The target, a PD(D/E)XK endonuclease domain-containing protein: MGENSQNTNLASEYYVLSMLYRIGADAYLTLGNKKSVDIVVVKGGETLTIDVKGLKGTTNFPIDNVNKQDEKHYLIFVSFLNNIADPGCLPEVYIVPSQALALEHEEIGNQSLMYQNPKGNRRVVQLSRLRKTYKRYKDKWEYFVESPIVL

The starting design, a 74-residue helical minibinder: GIDELVSVAAQALEHHRRRGLPTKTVNALLKYLREQFRKQYGQDIDVDPQASDESKLEQVLNHLERFQRYLRSQ

Computed backbone of the complex, before any changes:
């Protein structure tokens, strides 16, 4: 779990960066020890920040750095669906504004997408909740480019 | 942290040298780097407003790298 978790995080970060490059976003990887911002994107003269959360399986993502005051911060959830070692794996991706998660937590309380256990102070987002309540954020890569992607 | 800011600045300079970034993009990156440095370390980074976009990126990167070396020597 520990080694897999670090490799899962790295795999998800590079997957996201690769996708951003493929759609023409101006993206920059923030190589360092800071765990709150993994990628910076420049769009239309503004900077957006991204925190990538990787999940090997299908249960829940441990999260932090949800900021209701930061309109330009996004969390990107990447699940490898228990297929991370498969070269043909197509990860399931949700791109969620940080404010949307923060507001949802405040409105729903302990039954929100995020909850905090009594001892650990660790928030989680369930993949099942993203699929049901937040499906509108699936594959929302257009947040990071000025023009619609045309294939 | 300082390593993250150095990474962004170095990539920005490389990207600009390879493909010529729009001035709006350079200005957004400079603003981000200077604001983050001020927020994290309480200091400003002086940039010659008359310099070329490439030179402005170089000035910021050089400042960040000097500060990075300073922190590593502590």
């Amino acid at each position: 779990m520990g080694e897999n978790s670090q490799n899962t995080n790295l795999a998800s970060e590079y997957y996201v960066l690769s996708m951003l490059y493929r759609i023409g976003a101006d993206a920059y990887l923030t190589l360092g020890n800071k765990k709150s911002v993994d990628i910076v994107v420049v769009k239309g003269g503004e900077t957006l920040t991204i925190d990538v959360k990787g999940l090997k399986g299908t249960t829940n993502f441990p999260i932090d750095n949800v900021n209701k005051q930061d309109e330009k911060h996004y969390l990107i959830f990447v699940s490898f669906l228990n297929n991370i070692a498969d070269p043909g794996c197509l990860p399931e991706v949700y791109i969620v504004p940080s404010q949307a998660l923060a507001l949802e937590h405040e409105e729903i309380g302990n039954q929100s997408l995020m909850y905090q256990n009594p001892k650990g102070n660790r928030r989680v987002v369930q993949l099942s909740r993203l699929r049901k309540t937040y499906k509108r954020y699936k594959d929302k890569w257009e947040y990071f480019v000025e023009s619609p992607i045309v294939l | 942290g300082i390593d993250e800011l150095v990474s962004v600045a170095a990539q920005a300079l490389e990207h600009h040298r390879r493909r010529g970034l729009p001035t709006k993009t350079v200005n957004a990156l400079l603003k981000y780097l200077r604001e983050q440095f001020r927020k994290q370390y309480g200091q400003d980074i002086d940039v010659d407003p008359q310099a070329s976009d490439e030179s402005k990126l170089e000035q910021v990167l050089n400042h960040l790298e000097r500060f990075q070396r300073y922190l590593r020597s502590q």

The site consists mostly of strands and loops. Helix 1 of the binder runs along the target's Tyr28 and Leu29 and the loop beginning at Thr30. Helix 2 covers the target's Val40, Val42, Gly45 and Thr47, and also reaches target Tyr28. All structures here are modeled, and every verdict on binding is a prediction drawn from them, not a measurement. Swaps are always in the binder, and each trial is made from, and compared with, the best design so far.

Trial 1, Ala12Pro/Arg19Lys, is predicted to be harmless. Both positions lie in helix 1. Ala12 only grazes target Tyr28, whereas proline rests against it, and Lys19 lacks the salt bridge that Arg19 makes with target Asp26. A gain may offset a loss, or neither may matter much. The starting design stays.

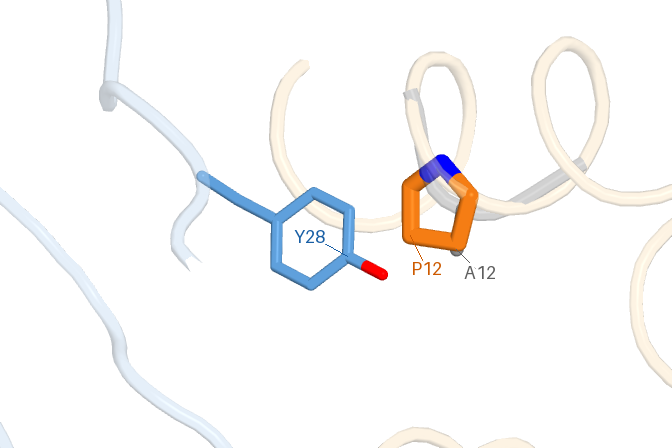
Ala12Pro beside target Tyr28, with the old side chain gray, the new one orange and the target blue. Each close-up shows one of several predicted models, with close polar atoms joined by dashes; the description keeps to bonds found in a majority of the models.

Trial 2, Leu21His, is predicted to weaken binding. Leu21, in the loop between helices 1 and 2, hardly reaches target Tyr28. Histidine hydrogen-bonds to that residue, and binder Glu4 gains a bond to the backbone of target Ser36. These added contacts do not explain the decline, and the swap is dropped.

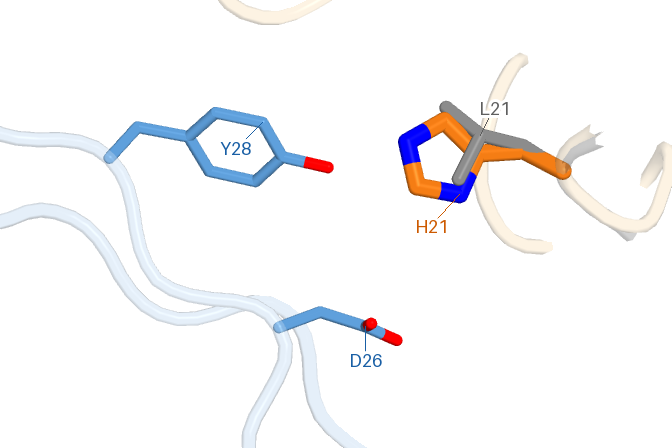
Leu21His, with target Asp26 and Tyr28.

Trial 3, His15Arg/Glu65Leu, gives a better predicted binder. His15 in helix 1 simply lies against target Tyr28. Arginine keeps that contact, forms a salt bridge with target Asp26, and hydrogen-bonds to the target's Tyr21 and Ala27 backbone, while binder Arg19 gives up its own bridge. Arginine's long chain and positive, many-donor tip suit such a cluster of acceptors. Position 15 is the likelier source of the gain, since position 65 in helix 3 has no lasting contact before or after, but this trial cannot separate them. Both swaps are carried forward.

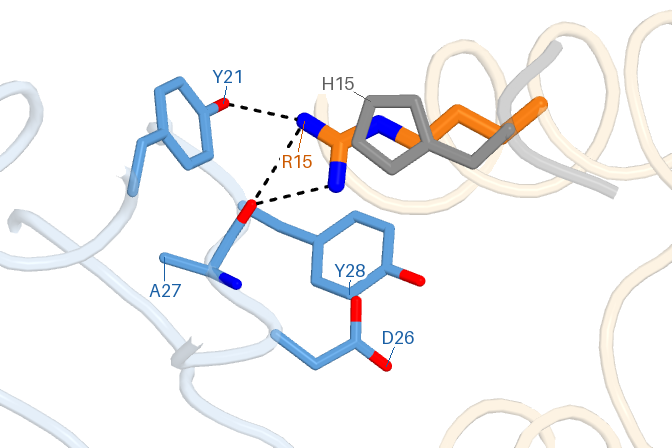
His15Arg, with target Tyr21, Asp26, Ala27 and Tyr28.

In trial 4, Glu4Lys, computed binding goes down sharply. Glu4, near the start of helix 1, touches the target's Thr30 and Lys35 and hydrogen-bonds to the backbone of its Leu31 and Ser36. Of these, lysine retains only the Thr30 contact. A new salt bridge to target Asp38 and added contacts from binder Ser7 and Val8 do not compensate. A positive charge may sit poorly beside a target loop that already carries Lys34 and Lys35. Glu4 stays.

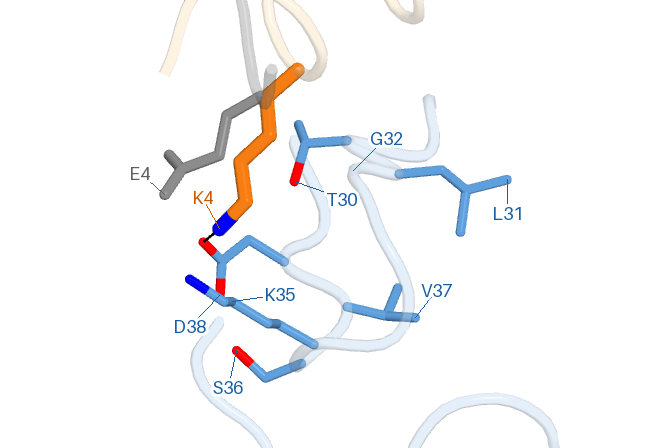
Glu4Lys, with target residues including Thr30, Leu31, Lys35, Ser36 and Asp38.

Trial 5, Ala12Lys, is predicted to be very damaging. Alanine at this helix 1 position just brushes target Tyr28, and with lysine the binder can no longer be placed reliably. There are thus no new contacts to read, though a long, charged chain plausibly lacks room here. The swap is discarded.

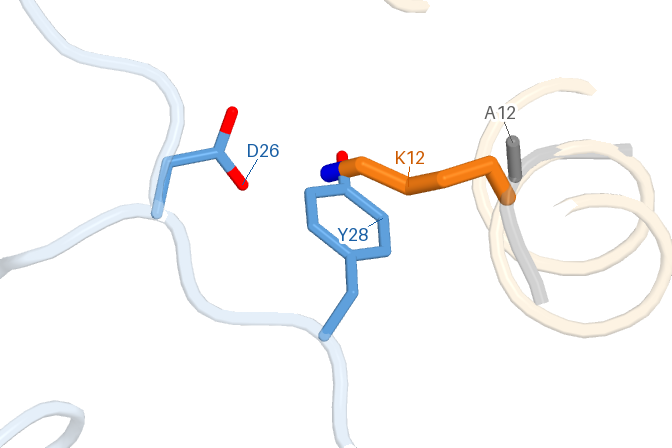
Ala12Lys, laid onto the earlier design's pose, with target Asp26 and Tyr28.

Trial 6, Ala28Lys/Leu29Pro, yields a poorer predicted binder. In helix 2, Ala28 fits against target Gly45 and Glu46, and Leu29 against target Tyr28 and Val42. After the swaps the binder docks differently, and neither position holds a contact. Proline may distort the helix and lysine may crowd a close approach, so either could be responsible. Neither is kept.

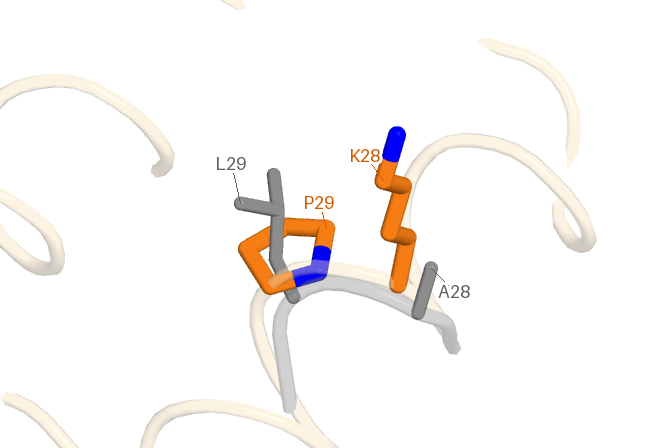
Ala28Lys/Leu29Pro, with the old binder laid onto the new pose and no target residue near enough to draw.

Trial 7, Thr25Asp/Tyr32Ala, leaves computed binding about the same. Thr25 in helix 2 meets target Val42, and Tyr32, two turns along, spreads over target Val40, Thr47 and Thr49. Both replacements lose these contacts, and the binder adopts another pose. The tie therefore compares different arrangements and does not show that these side chains are dispensable in the original one. The best design so far is unchanged.

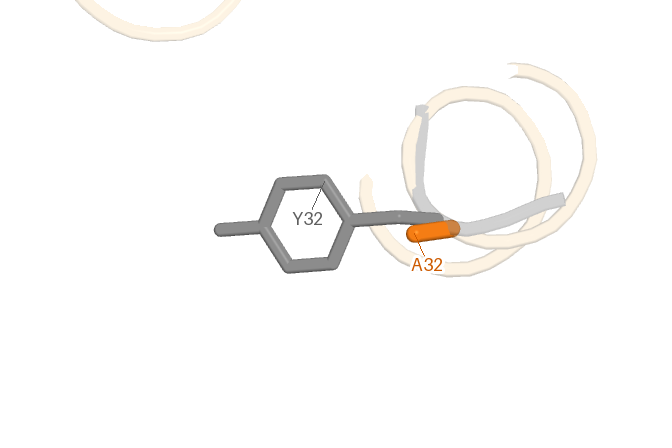
Tyr32Ala, with the old binder superimposed on the new pose and no target residue within drawing range.

Trial 8, Lys24Glu, is predicted to strengthen binding. Lys24, early in helix 2, lies against target Gly44 and Gly45, while glutamate touches only the latter. No new bond accounts for the gain. One possibility is that a negative charge near the helix's amino end favors the helix dipole and steadies the binder itself. Glu24 joins Arg15 and Leu65 in the best design so far.

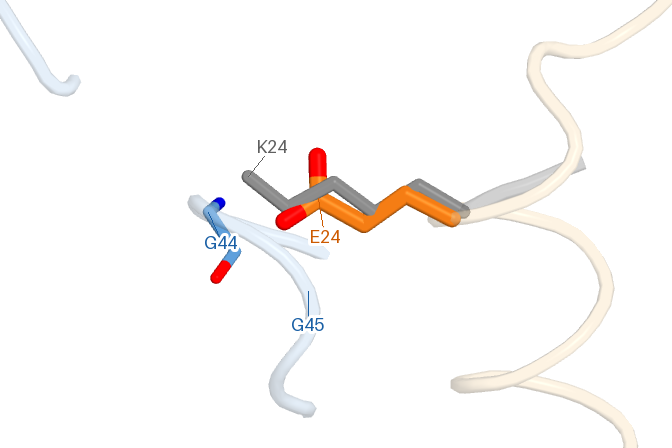
Lys24Glu, with target Gly44 and Gly45.

Trial 9, Leu29Gln, is predicted to be very harmful. Leucine offers a nonpolar surface from helix 2 to the target's Tyr28 and Val42. Glutamine engages neither, and the binder shifts to a different pose. Because the two side chains are broadly similar in size, the result suggests that this patch needs a hydrophobic partner. Leu29 remains.

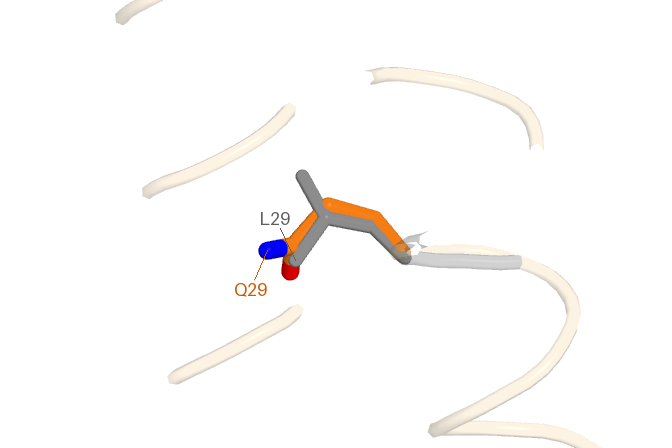
Leu29Gln, with the old binder overlaid on the new pose and no target residue close enough to show.

Trial 10, Glu4Ala, is predicted to be tolerated, with little change. Alanine loses the hydrogen bonds to target Ser36 and the contact with target Lys35, but it still touches target Thr30 and keeps the main-chain bond to target Leu31. Binder Ser7 also gains contacts with target Leu29 and Thr30. The glutamate side chain thus seems optional, and lysine's penalty probably comes from its charge or from losing that main-chain bond. With nothing gained, Glu4 is retained.

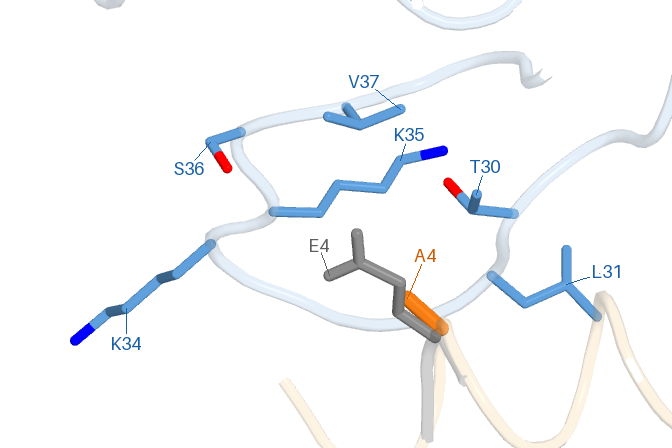
Glu4Ala, with target residues including Thr30, Leu31, Lys35 and Ser36.

Trial 11, Leu29Trp, produces a far poorer predicted binder. Leucine nestles against target Tyr28 and Val42, but the tryptophan variant has no trustworthy placement at all. Hydrophobicity alone is apparently insufficient: the double ring is probably too bulky for the space. The swap is set aside.

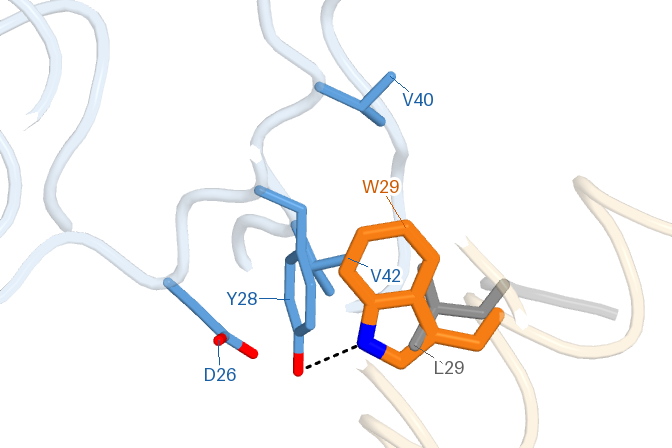
Leu29Trp, with target Asp26, Tyr28, Val40 and Val42.

With trial 12, Ser7Ala, computed binding goes down. Ser7 in helix 1 touches target Leu31 and hydrogen-bonds to its backbone. Alanine contacts target Thr30 and Leu31 but makes no such bond. Since the swap removes only a hydroxyl, that group seems useful as a partner for the loop's exposed backbone. Ser7 stays.

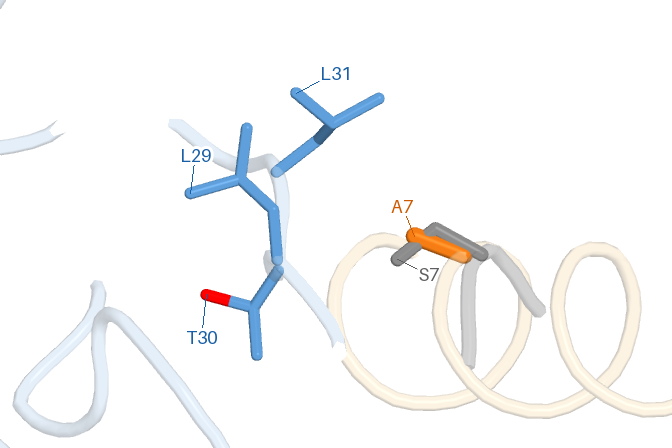
Ser7Ala, with target Leu29, Thr30 and Leu31.

Trial 13, Arg15Ile/Glu24Met, is predicted to weaken binding greatly. Isoleucine still leans on target Tyr28, but it cannot reproduce arginine's polar links to target Tyr21, Asp26 and Ala27. Methionine touches target Gly45 just as glutamate does. The contacts point to position 15, although trial 8 suggests that giving up Glu24 could also cost something. Both swaps are dropped.

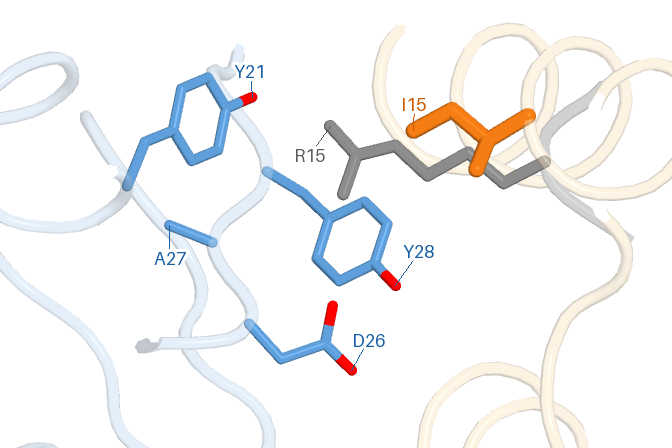
Arg15Ile, with target Tyr21, Asp26, Ala27 and Tyr28.

Trial 14, Ala12Phe, is predicted to be severely damaging. Alanine's glancing contact with target Tyr28 gives way to a complex that cannot be modeled with confidence. Charged lysine and aromatic phenylalanine fare alike here, while compact proline is tolerated alongside Arg19Lys, so size is the likely constraint. Ala12 remains.

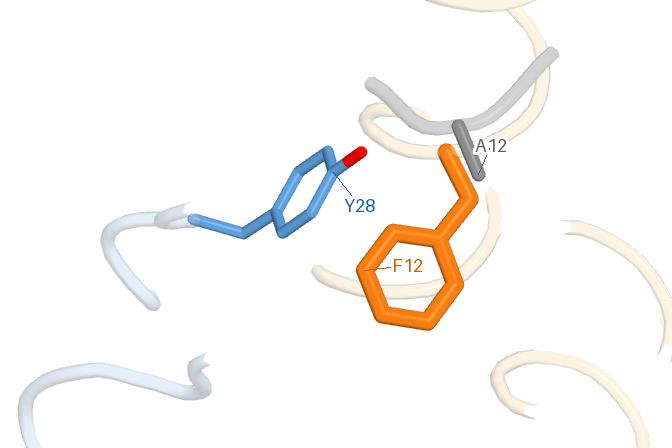
Ala12Phe, with target Tyr28.

In trial 15, Thr25Met, computed binding goes down steeply. Threonine touches target Val42, and methionine extends from helix 2 to target Asp26 as well. Binder Arg19 regains its salt bridge to that aspartate, and binder Ser7 adds contacts with target Leu29 and Thr30. These gains leave the large loss unexplained, a reminder that more contact need not mean a better fit. Thr25 is kept.

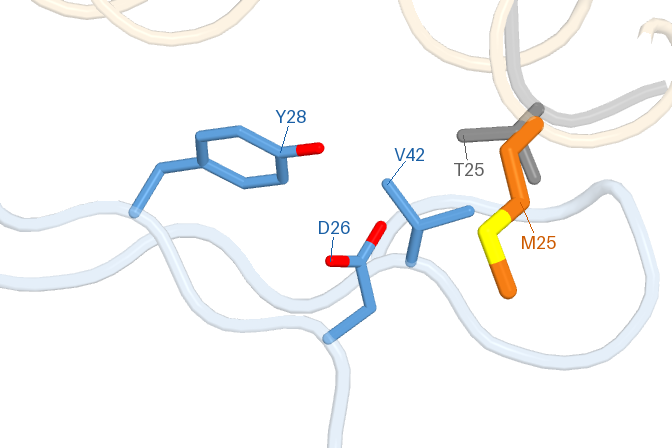
Thr25Met, with target Asp26, Tyr28 and Val42.

Trial 16, Gln11Leu, is predicted to be harmless. Gln11 in helix 1 lies against target Tyr28 and hydrogen-bonds to the backbone of target Leu29. Leucine keeps only the packing. Either the bond contributes little, or a more hydrophobic contact with the ring makes up for it. The swap brings no advantage and is not adopted.

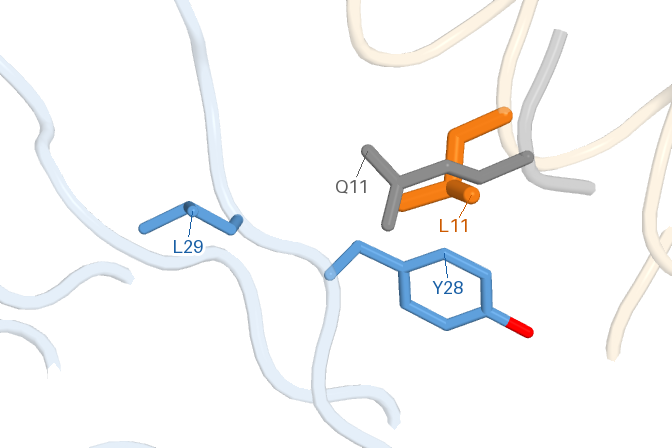
Gln11Leu, with target Tyr28 and Leu29.

Trial 17, Gly1Trp/Glu4Asp, is predicted to be harmful. Gly1, at the binder's tip, skims target Lys34, and tryptophan finds no stable partner. Asp4 still touches target Thr30 but trades glutamate's links to target Leu31, Lys35 and Ser36 for a bond to the backbone of target Gly32. Binder Ser7 moves its hydrogen bond from target Leu31 to target Leu29, and binder Val8 meets target Tyr28. The shorter acid may reseat helix 1 less favorably, though tryptophan's share is unknown. Neither swap is carried forward.

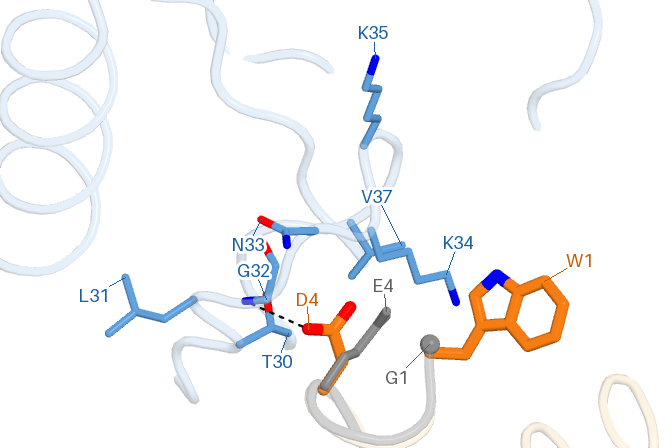
Gly1Trp/Glu4Asp, with target Thr30 through Lys35 and Val37.

Trial 18, Ser7Asp/Ala28Ile, makes a much poorer predicted binder. Like serine, Asp7 bonds to the backbone of target Leu31; it adds a bond to target Gly32 and shifts its packing to target Thr30. Ile28 adds target Val42 to alanine's contacts. Elsewhere, binder Glu4 gains a bond to target Val37 but loses its main-chain bond to target Leu31, and binder Glu24 and Thr25 lose their contacts. The larger side chains may push their neighbors off the site, but the blame cannot be divided. Both are discarded.

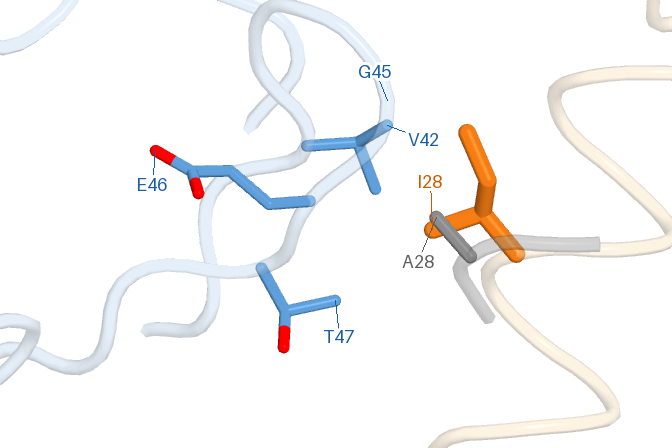
Ala28Ile, with target Val42, Gly45, Glu46 and Thr47.

The best design overall comes from trial 8 and carries His15Arg/Lys24Glu/Glu65Leu. It is a far better predicted binder than the start, and its interface is modeled with confidence.

Its sequence: GIDELVSVAAQALERHRRRGLPTETVNALLKYLREQFRKQYGQDIDVDPQASDESKLEQVLNHLLRFQRYLRSQ

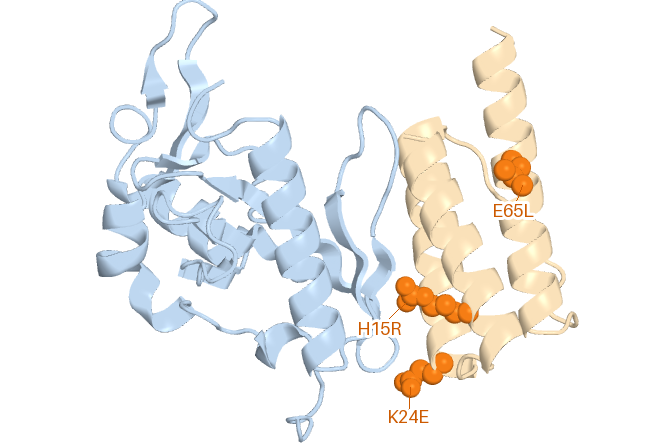
The whole final complex, with the target pale blue, the binder pale orange and the side chains of His15Arg/Lys24Glu/Glu65Leu as orange spheres.

The predictions favor a binder that offers this target polar partners from helix 1 and closely fitted packing from helix 2. On helix 1, that means serine at position 7 for the backbone of target Leu31, and arginine at 15 for target Tyr21, Asp26 and Ala27, although the case for arginine rests on paired swaps. Position 11 can cover target Tyr28 with glutamine or leucine. Position 4 accepts glutamate or alanine, both of which preserve the main-chain bond to target Leu31.

On helix 2, the predictions favor leucine at 29 against target Tyr28 and Val42, glutamate over lysine at 24, and threonine over methionine at 25. Binder Ala28 and Tyr32 complete the surface, though neither is tested alone. The clearest things to avoid are lysine at 4, a long or bulky side chain at 12, methionine at 25, and a polar or oversized residue at 29.